The target was an ABC transporter ATPase from Flammeovirgaceae, or possibly one domain of it: MYTNFSELPSNSRVWIYQAARVLTEEEIKKVEDWLTYFISTWQSHGSNLCGSFQILYRRFIVLGVDTTNNLPSGCSIDSSVAALKEIENGLGVSLFERTQIPFLEEGGKVTTVNLSEIKQKVESGVINPQSLTFNNLIDTKEKLDNEWLTCAGDTWLSRYFKKSVA

The starting binder was a 122-residue nanobody: DVQLVESGGGSVQAGGSLRLSCAASGRTDSIRDMAWFRQAPGKEREFVVAIDLSSGSTSYADSVKGRFTISVDNAKDTVYLQMNSLKPEDTAVYYCAAPGKFKSFLSSSLYWGLGTQVTVSS

A model of the two together, with the target as the first chain:
């Protein structure tokens, strides 16, 4: 059962998938139509799940499920991954990208830095502890609102910054 | 390619019934599911119901549950929508679709039928 994302409760379960590139407006429209259909038919234990999606910064696909009346099962999660893999195949884009680290620039643009280049970008000062990045591992709508966008110094990236001796 | 042809639309008074048909032709062996959508004037197209053709599993929009029933004629690759207890808010163009896979959404001209008008007068 599909609903507007804004109508999901704050404790709704979420998953965040990062595309390897920015999606075009045309591609986004097709993905939106597909995910609306998928979620409209999405079930757990023979009952409808109440869910939604968002596409943020033309790059992040967020799935959400209201867990109040029906919980996603392992099979429900597997079907959602299969639905995303169909998008990958249709657009020729990875949605399970793990090597392109996203940053929010001034002006609201998301850029990425390859994991292999992070050290160089830190040494040059391009990336610093105050750089805004995204924690794609958050798991609730409340955390999406409050913890998804965060400072690099508060993430695993802190390992690249000079540590203060305590 | 798959071609979808809707029929059975018309005008009916509130509380009445209609039965829509969707006939699939062409490469129908690749169809995994069939669905009905509708679009009222000035509104976005909305999901109505879908059926998985292999399992018979169905999913209904909450607004039509208990009033609409989807069924399949296995011999003819035809899907039916029985619409009972019709309300004025059910007035829309009803579209048949074979969504199945994401790449079907990429080919919008092959994805949707032309639609059939349903009008429910108060």

The site comprised target residues K30, V31, D33, W34, Y37, S40, T41, E86, I87, G90 and L91 in helices, and M1, Q43 and N48 in loops. Numbering is sequential along each chain, rather than by an antibody scheme. All structures and changes in binding were predicted, and none was measured.

The starting binder presented F102 of CDR3 to a largely hydrophobic patch around target W34 and I87. Binder D33, F37, F47, A50, P99 and F105 surrounded target Y37, and binder R32 formed a salt bridge with target E86. Each mutant was compared with the template, meaning the best design up to that point.

The F102L mutant's predicted engagement with the target faded sharply. In the template, F102 contacted target K30, V31, W34, E86, I87, G90 and L91, and its backbone hydrogen-bonded to E86. The mutant could not be placed reliably on the target. Leucine is hydrophobic but smaller and branched, which suggested that this patch needed the size or flat shape of the ring.

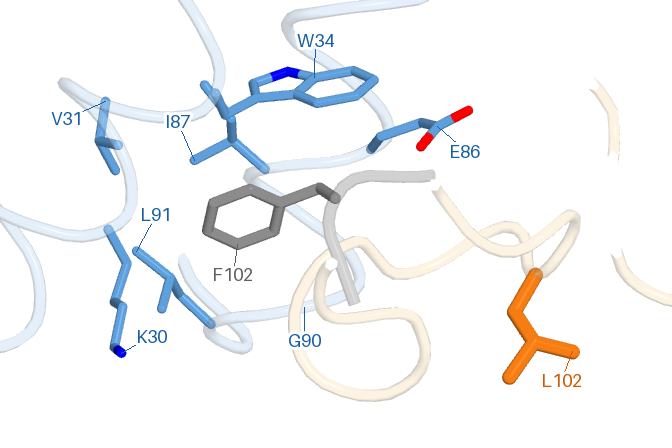
F102L laid onto the template's pose near target W34, I87 and L91, with the old side chain gray, the new one orange and target residues blue. Only one of the repeated predictions is pictured each time, with dashes for its possible hydrogen bonds; some don't hold up in repeat predictions, and the text doesn't count them.

After F102Y and F105H, the binder was predicted to hold the target far more loosely than the template did, and no dependable binding mode emerged. Both CDR3 substitutions kept a ring but added polarity, one at the hydrophobic patch and the other where F105 had met target D33, W34 and Y37. Burying an unpaired polar group is costly, although neither substitution could be blamed individually.

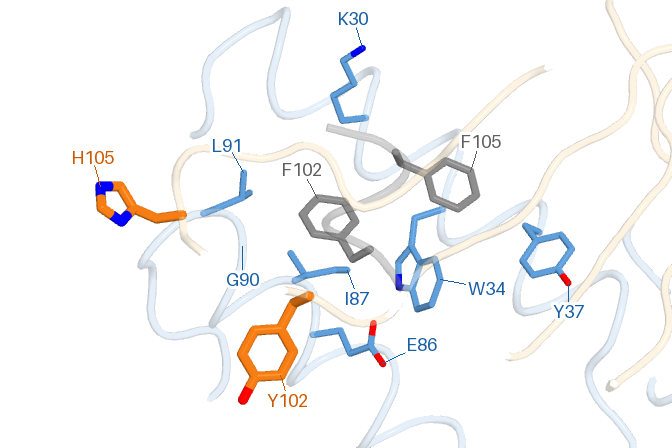
F102Y and F105H laid onto the template's pose near target K30, W34, Y37 and I87.

With F102G, computed binding went down steeply. Glycine removed the side chain that had spanned the patch from target V31 to L91, and the position of the binder became uncertain. It could in principle have kept the backbone hydrogen bond to target E86, so the result again pointed to the ring.

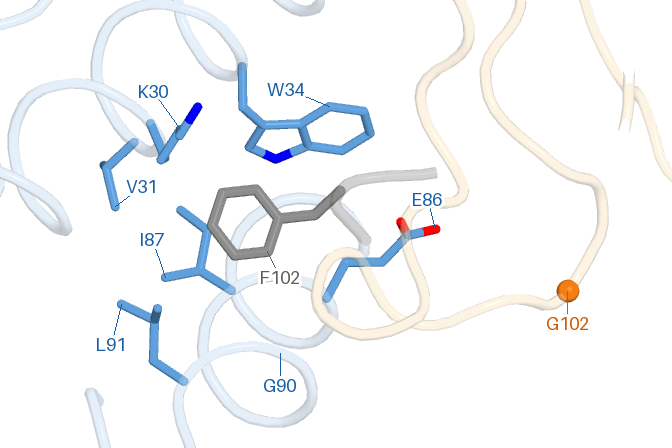
F102G laid onto the template's pose near target V31, W34, I87 and L91.

A50I, in CDR2, appeared to impair modeled binding severely. The methyl group of A50 had rested against target Y37, and the mutant yielded no trustworthy complex. A bulky, branched isoleucine probably could not fit so close to the tyrosine.

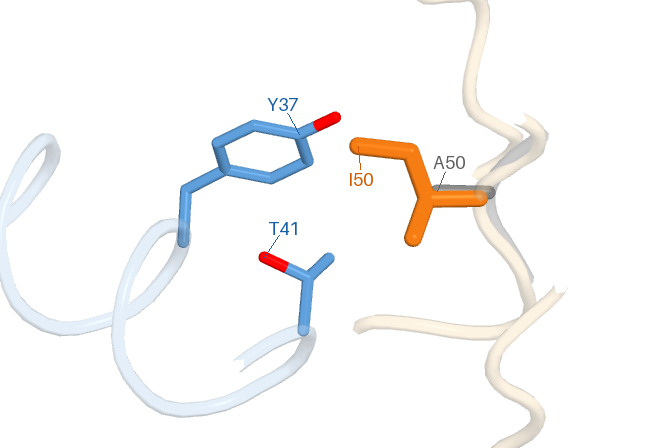
A50I laid onto the template's pose near target Y37 and T41.

Predicted binding under F105L was impaired. The phenylalanine had lain against target D33, W34 and Y37, whereas leucine only grazed K30. A new hydrogen bond from binder S59 to target N48 and a contact between binder P99 and target W34 did not compensate. Leucine apparently could not replace the broad aromatic face, and the starting design remained the template.

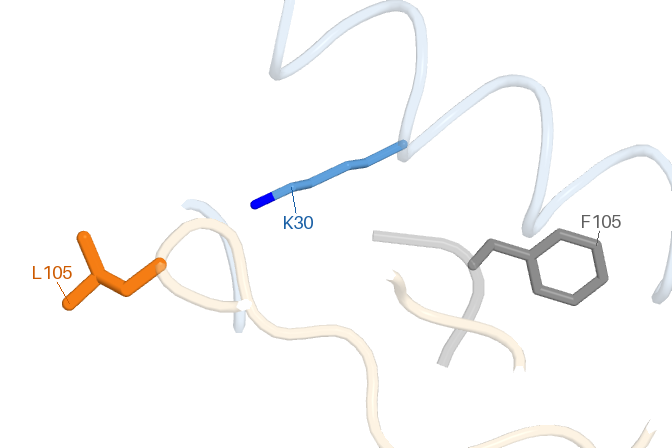
F105L near target K30, with the template laid onto the mutant's pose.

The K103S/S109A mutant's engagement with the target intensified in the prediction. Neither CDR3 position had previously made a steady contact. Now S103 formed a backbone hydrogen bond to target K30, and A109 sat against target W34. Removing a positive charge near K30 may have helped, as may offering the tryptophan a methyl group without a hydroxyl, but the contributions were not separated. This mutant became the template.

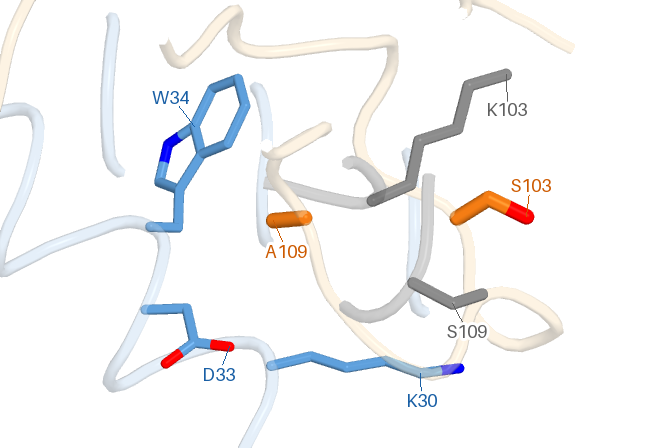
K103S and S109A near target K30, D33 and W34, with the previous template laid onto the mutant's pose.

After A50I and S107T, the modeled binder held the target more loosely than the template did. It adopted a different pose, in which position 50 exchanged its light contacts with target Y37 and T41 for a marginal one with M1. In CDR3, T107 lost the faint contact that serine had made with target K30. The shift was consistent with crowding by I50, though a contribution from T107 could not be excluded.

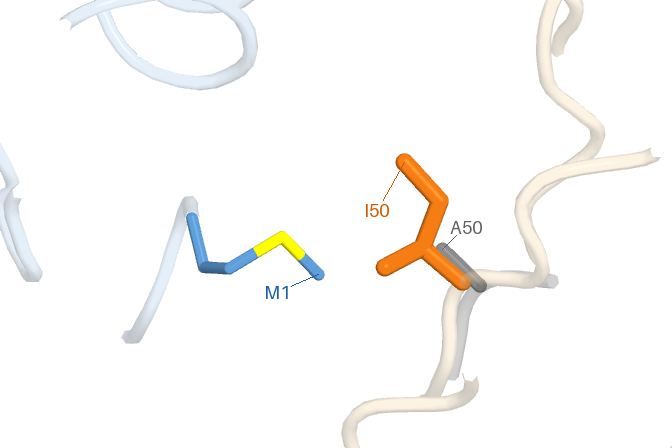
A50I near target M1, with the template laid onto the mutant's pose.

With S55D and S59T, both in CDR2, predicted binding went up. Position 55 made no steady contact as either serine or aspartate. S59 had touched target T41 and hydrogen-bonded to its backbone, whereas T59 gave up that bond and lay against both T41 and Q43. The extra methyl group of threonine offered a plausible explanation, and both substitutions were carried forward.

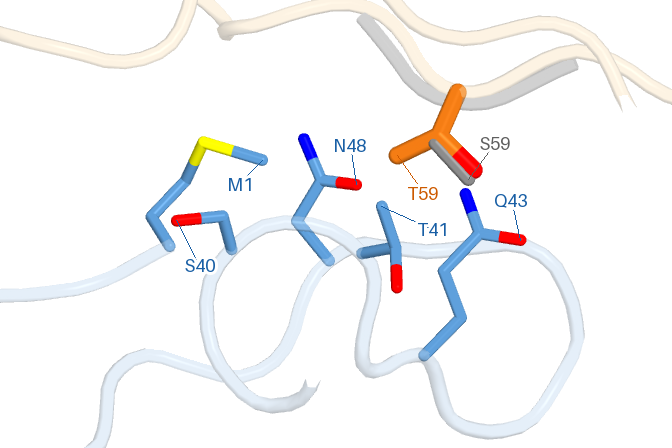
S59T near target S40, T41, Q43 and N48.

D33V in CDR1 and G100M in CDR3 together appeared to impair computed binding greatly, and no reliable pose was found. Valine could not supply the hydrogen bond that binder D33 had made with target Y37. Methionine added a long side chain where glycine had only brushed target W34, and may have strained the loop. Either could have caused the loss.

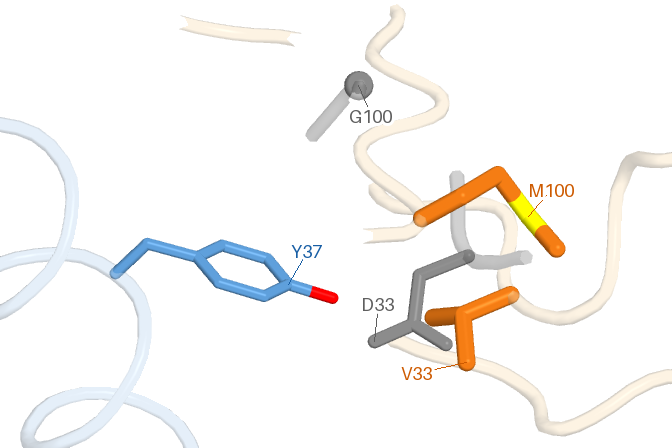
D33V and G100M near target Y37.

Predicted binding under the reversion T59S was strongly impaired. Serine regained its hydrogen bond to the backbone of target T41 but lost the side-chain packing with T41 and Q43. The contact of binder F47 with target M1 and the hydrogen bond of binder D62 to target N48 also disappeared. Because D55 was still present, the result implicated threonine in the earlier gain, perhaps through seating the neighboring framework against the target's loops.

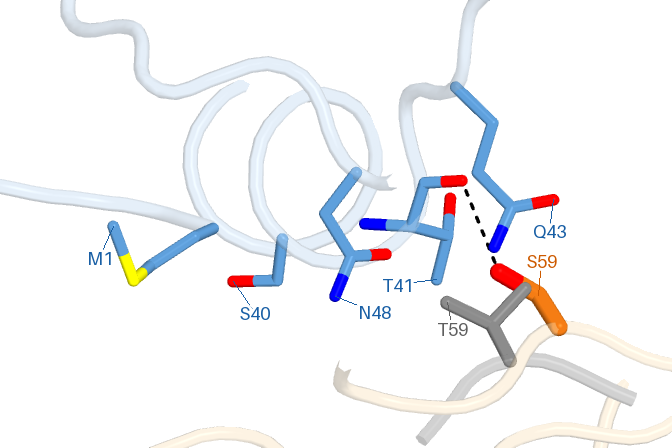
T59S near target M1, T41, Q43 and N48.

The T59S/P99V mutant's predicted engagement with the target remained about steady. S59 again traded packing for the hydrogen bond to target T41, while V99 in CDR3 reached target W34 as well as the Y37 that proline had touched. Elsewhere, the gains included backbone hydrogen bonds between binder K65 and target G46 and between binder F102 and target E86, and the losses included the contact of binder F47 with target M1. Since T59S alone had been costly, valine appeared to offset it. The template was unchanged.

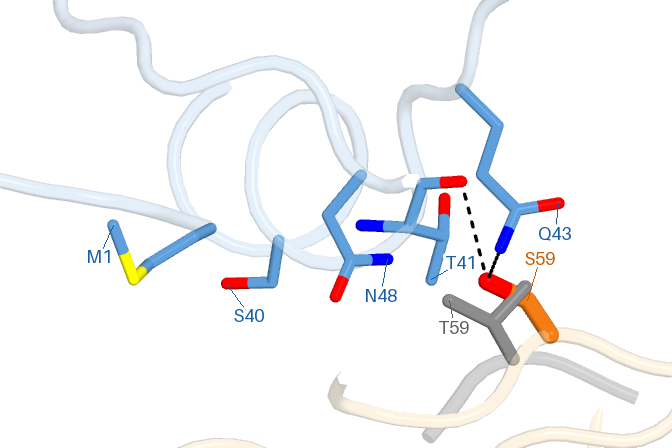
T59S in the T59S/P99V mutant, near target M1, T41, Q43 and N48.

After S103R and L110V in CDR3, the binder was expected to hold the target much more loosely than the template did. R103 lost the backbone hydrogen bond to target K30 and only skimmed K30 and G90. V110 kept leucine's contacts with target D33 and Y37, but the hydrogen bond from binder D33 to Y37 disappeared. Charge repulsion near K30 and the shorter reach of valine were both possible causes.

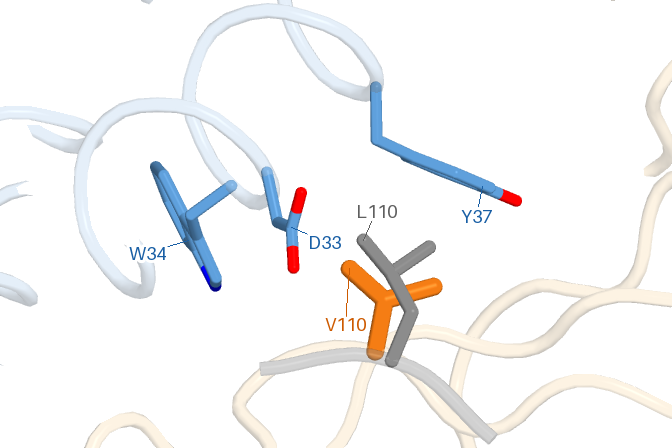
L110V near target D33, W34 and Y37.

With D33V and P99F, modeled binding went down markedly. Binder V33 still touched target Y37 but could not hydrogen-bond to it, and F99 contacted both W34 and Y37. Binder A35 lost contact with target Y37, F47 lost target M1, and Y60 lost its backbone hydrogen bond to target N48. The large ring may have displaced the binder, but its effect could not be distinguished from the loss of aspartate.

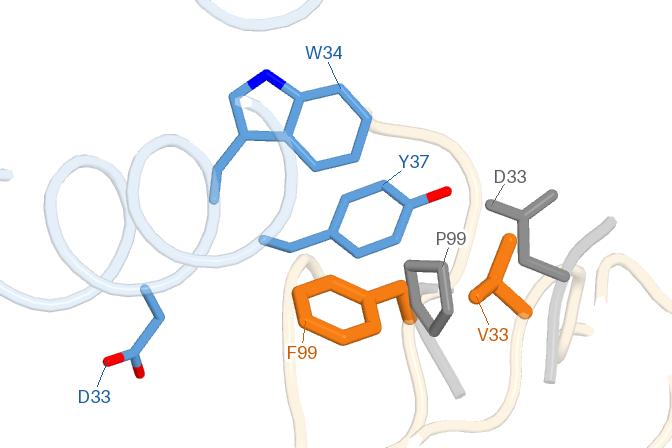
P99F and D33V near target D33, W34 and Y37.

P99V alone appeared to enhance predicted binding. Valine contacted target Y37, as proline had, so the clearest changes lay elsewhere. Binder A50 closed in on Y37 while A35 withdrew, and the F102 backbone gained hydrogen bonds to target K30 and E86 while binder S103 and S104 lost theirs to K30. Releasing proline's backbone constraint may have let CDR3 settle more favorably. This mutant, which retained T59, became the template.

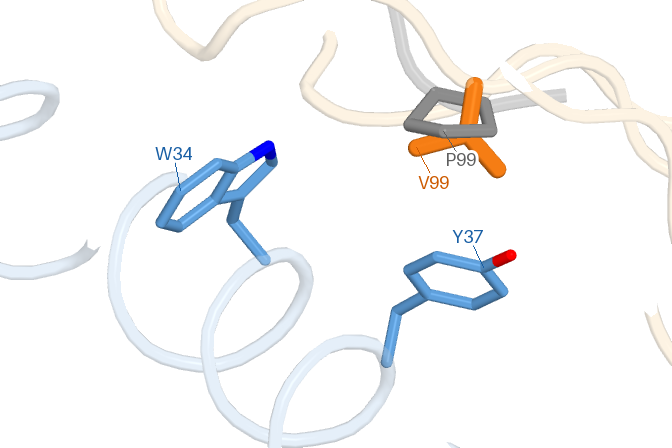
P99V near target W34 and Y37.

Computed binding under G100I and S103N was impaired. Both CDR3 positions remained peripheral, 100 beside target W34 and 103 beside target K30 and G90. Binder R32 and V99 gained contacts with W34, and the S104 backbone bonded to that of target G90. However, target K30 lost its hydrogen bonds to the backbones of binder F102 and F105 and its contact with A109. The larger residues seemed to shift the loop away from K30, although which one did so was unresolved.

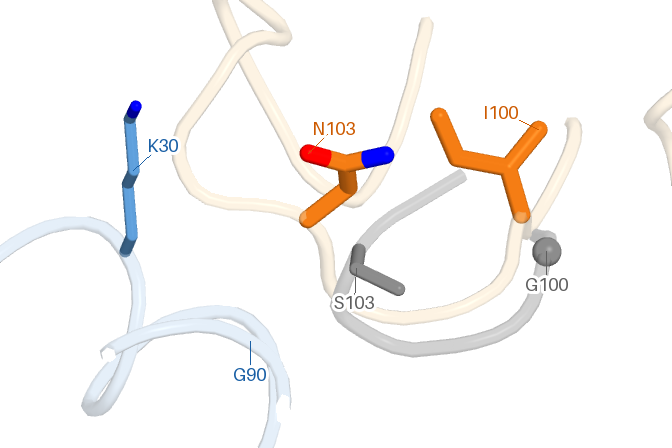
S103N and G100I near target K30 and G90.

The S107D mutant's predicted engagement with the target was essentially unchanged. Neither serine nor aspartate made a steady contact from this CDR3 position, so the added charge apparently found no partner. The template was retained.

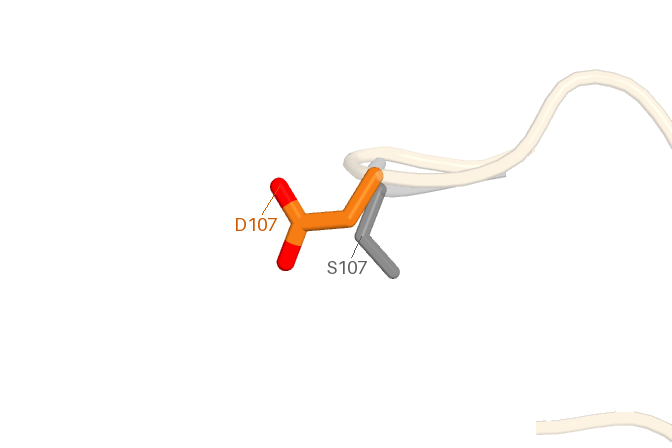
S107D, with no target residue close enough to be drawn.

The best design carried S55D, S59T, P99V, K103S and S109A. It had a confidently modeled interface and was predicted to bind far better than the starting nanobody: DVQLVESGGGSVQAGGSLRLSCAASGRTDSIRDMAWFRQAPGKEREFVVAIDLSDGSTTYADSVKGRFTISVDNAKDTVYLQMNSLKPEDTAVYYCAAVGKFSSFLSSALYWGLGTQVTVSS

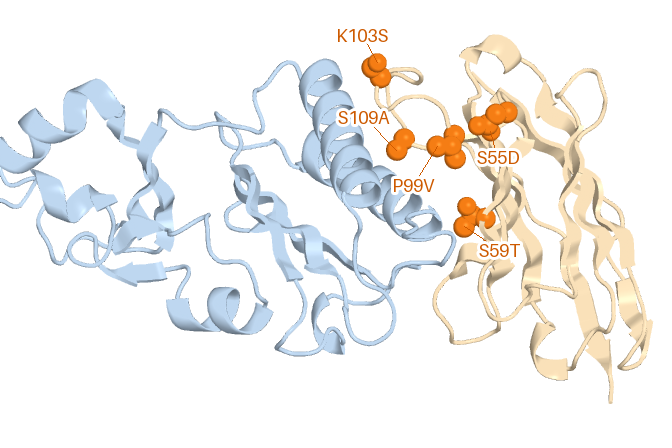
The final complex, with the target pale blue, the binder pale orange and the side chains that differ from the start as orange spheres.

Overall, the predictions favored a phenylalanine at binder position 102, covering the patch formed by target V31, W34, I87, G90 and L91, with binder R32 paired with target E86 alongside. Target K30 was met by backbone hydrogen bonds from binder F102, F105 and L106, so the shape of CDR3 appeared to matter as well as its side chains. Phenylalanine was preferred to leucine at 105, although only its backbone made a steady contact in the final model. The small S103 and A109 were favored as a pair.

Around target Y37, the favored binder offered a hydrogen bond from D33 and close nonpolar contacts from F37, A50, V99 and L110. Beside target T41, threonine was preferred to serine at 59, with binder F47, Y60 and D62 extending the interface to target M1 and N48. Aspartate at 55 or 107 showed no clear benefit.

The predictions argued against smaller residues at 102, isoleucine at 50 and serine in place of T59. With less certainty, because these substitutions were tested only in pairs, they also disfavored polar rings at 102 and 105, valine at 33 or 110, phenylalanine at 99, and larger side chains in place of G100 or S103.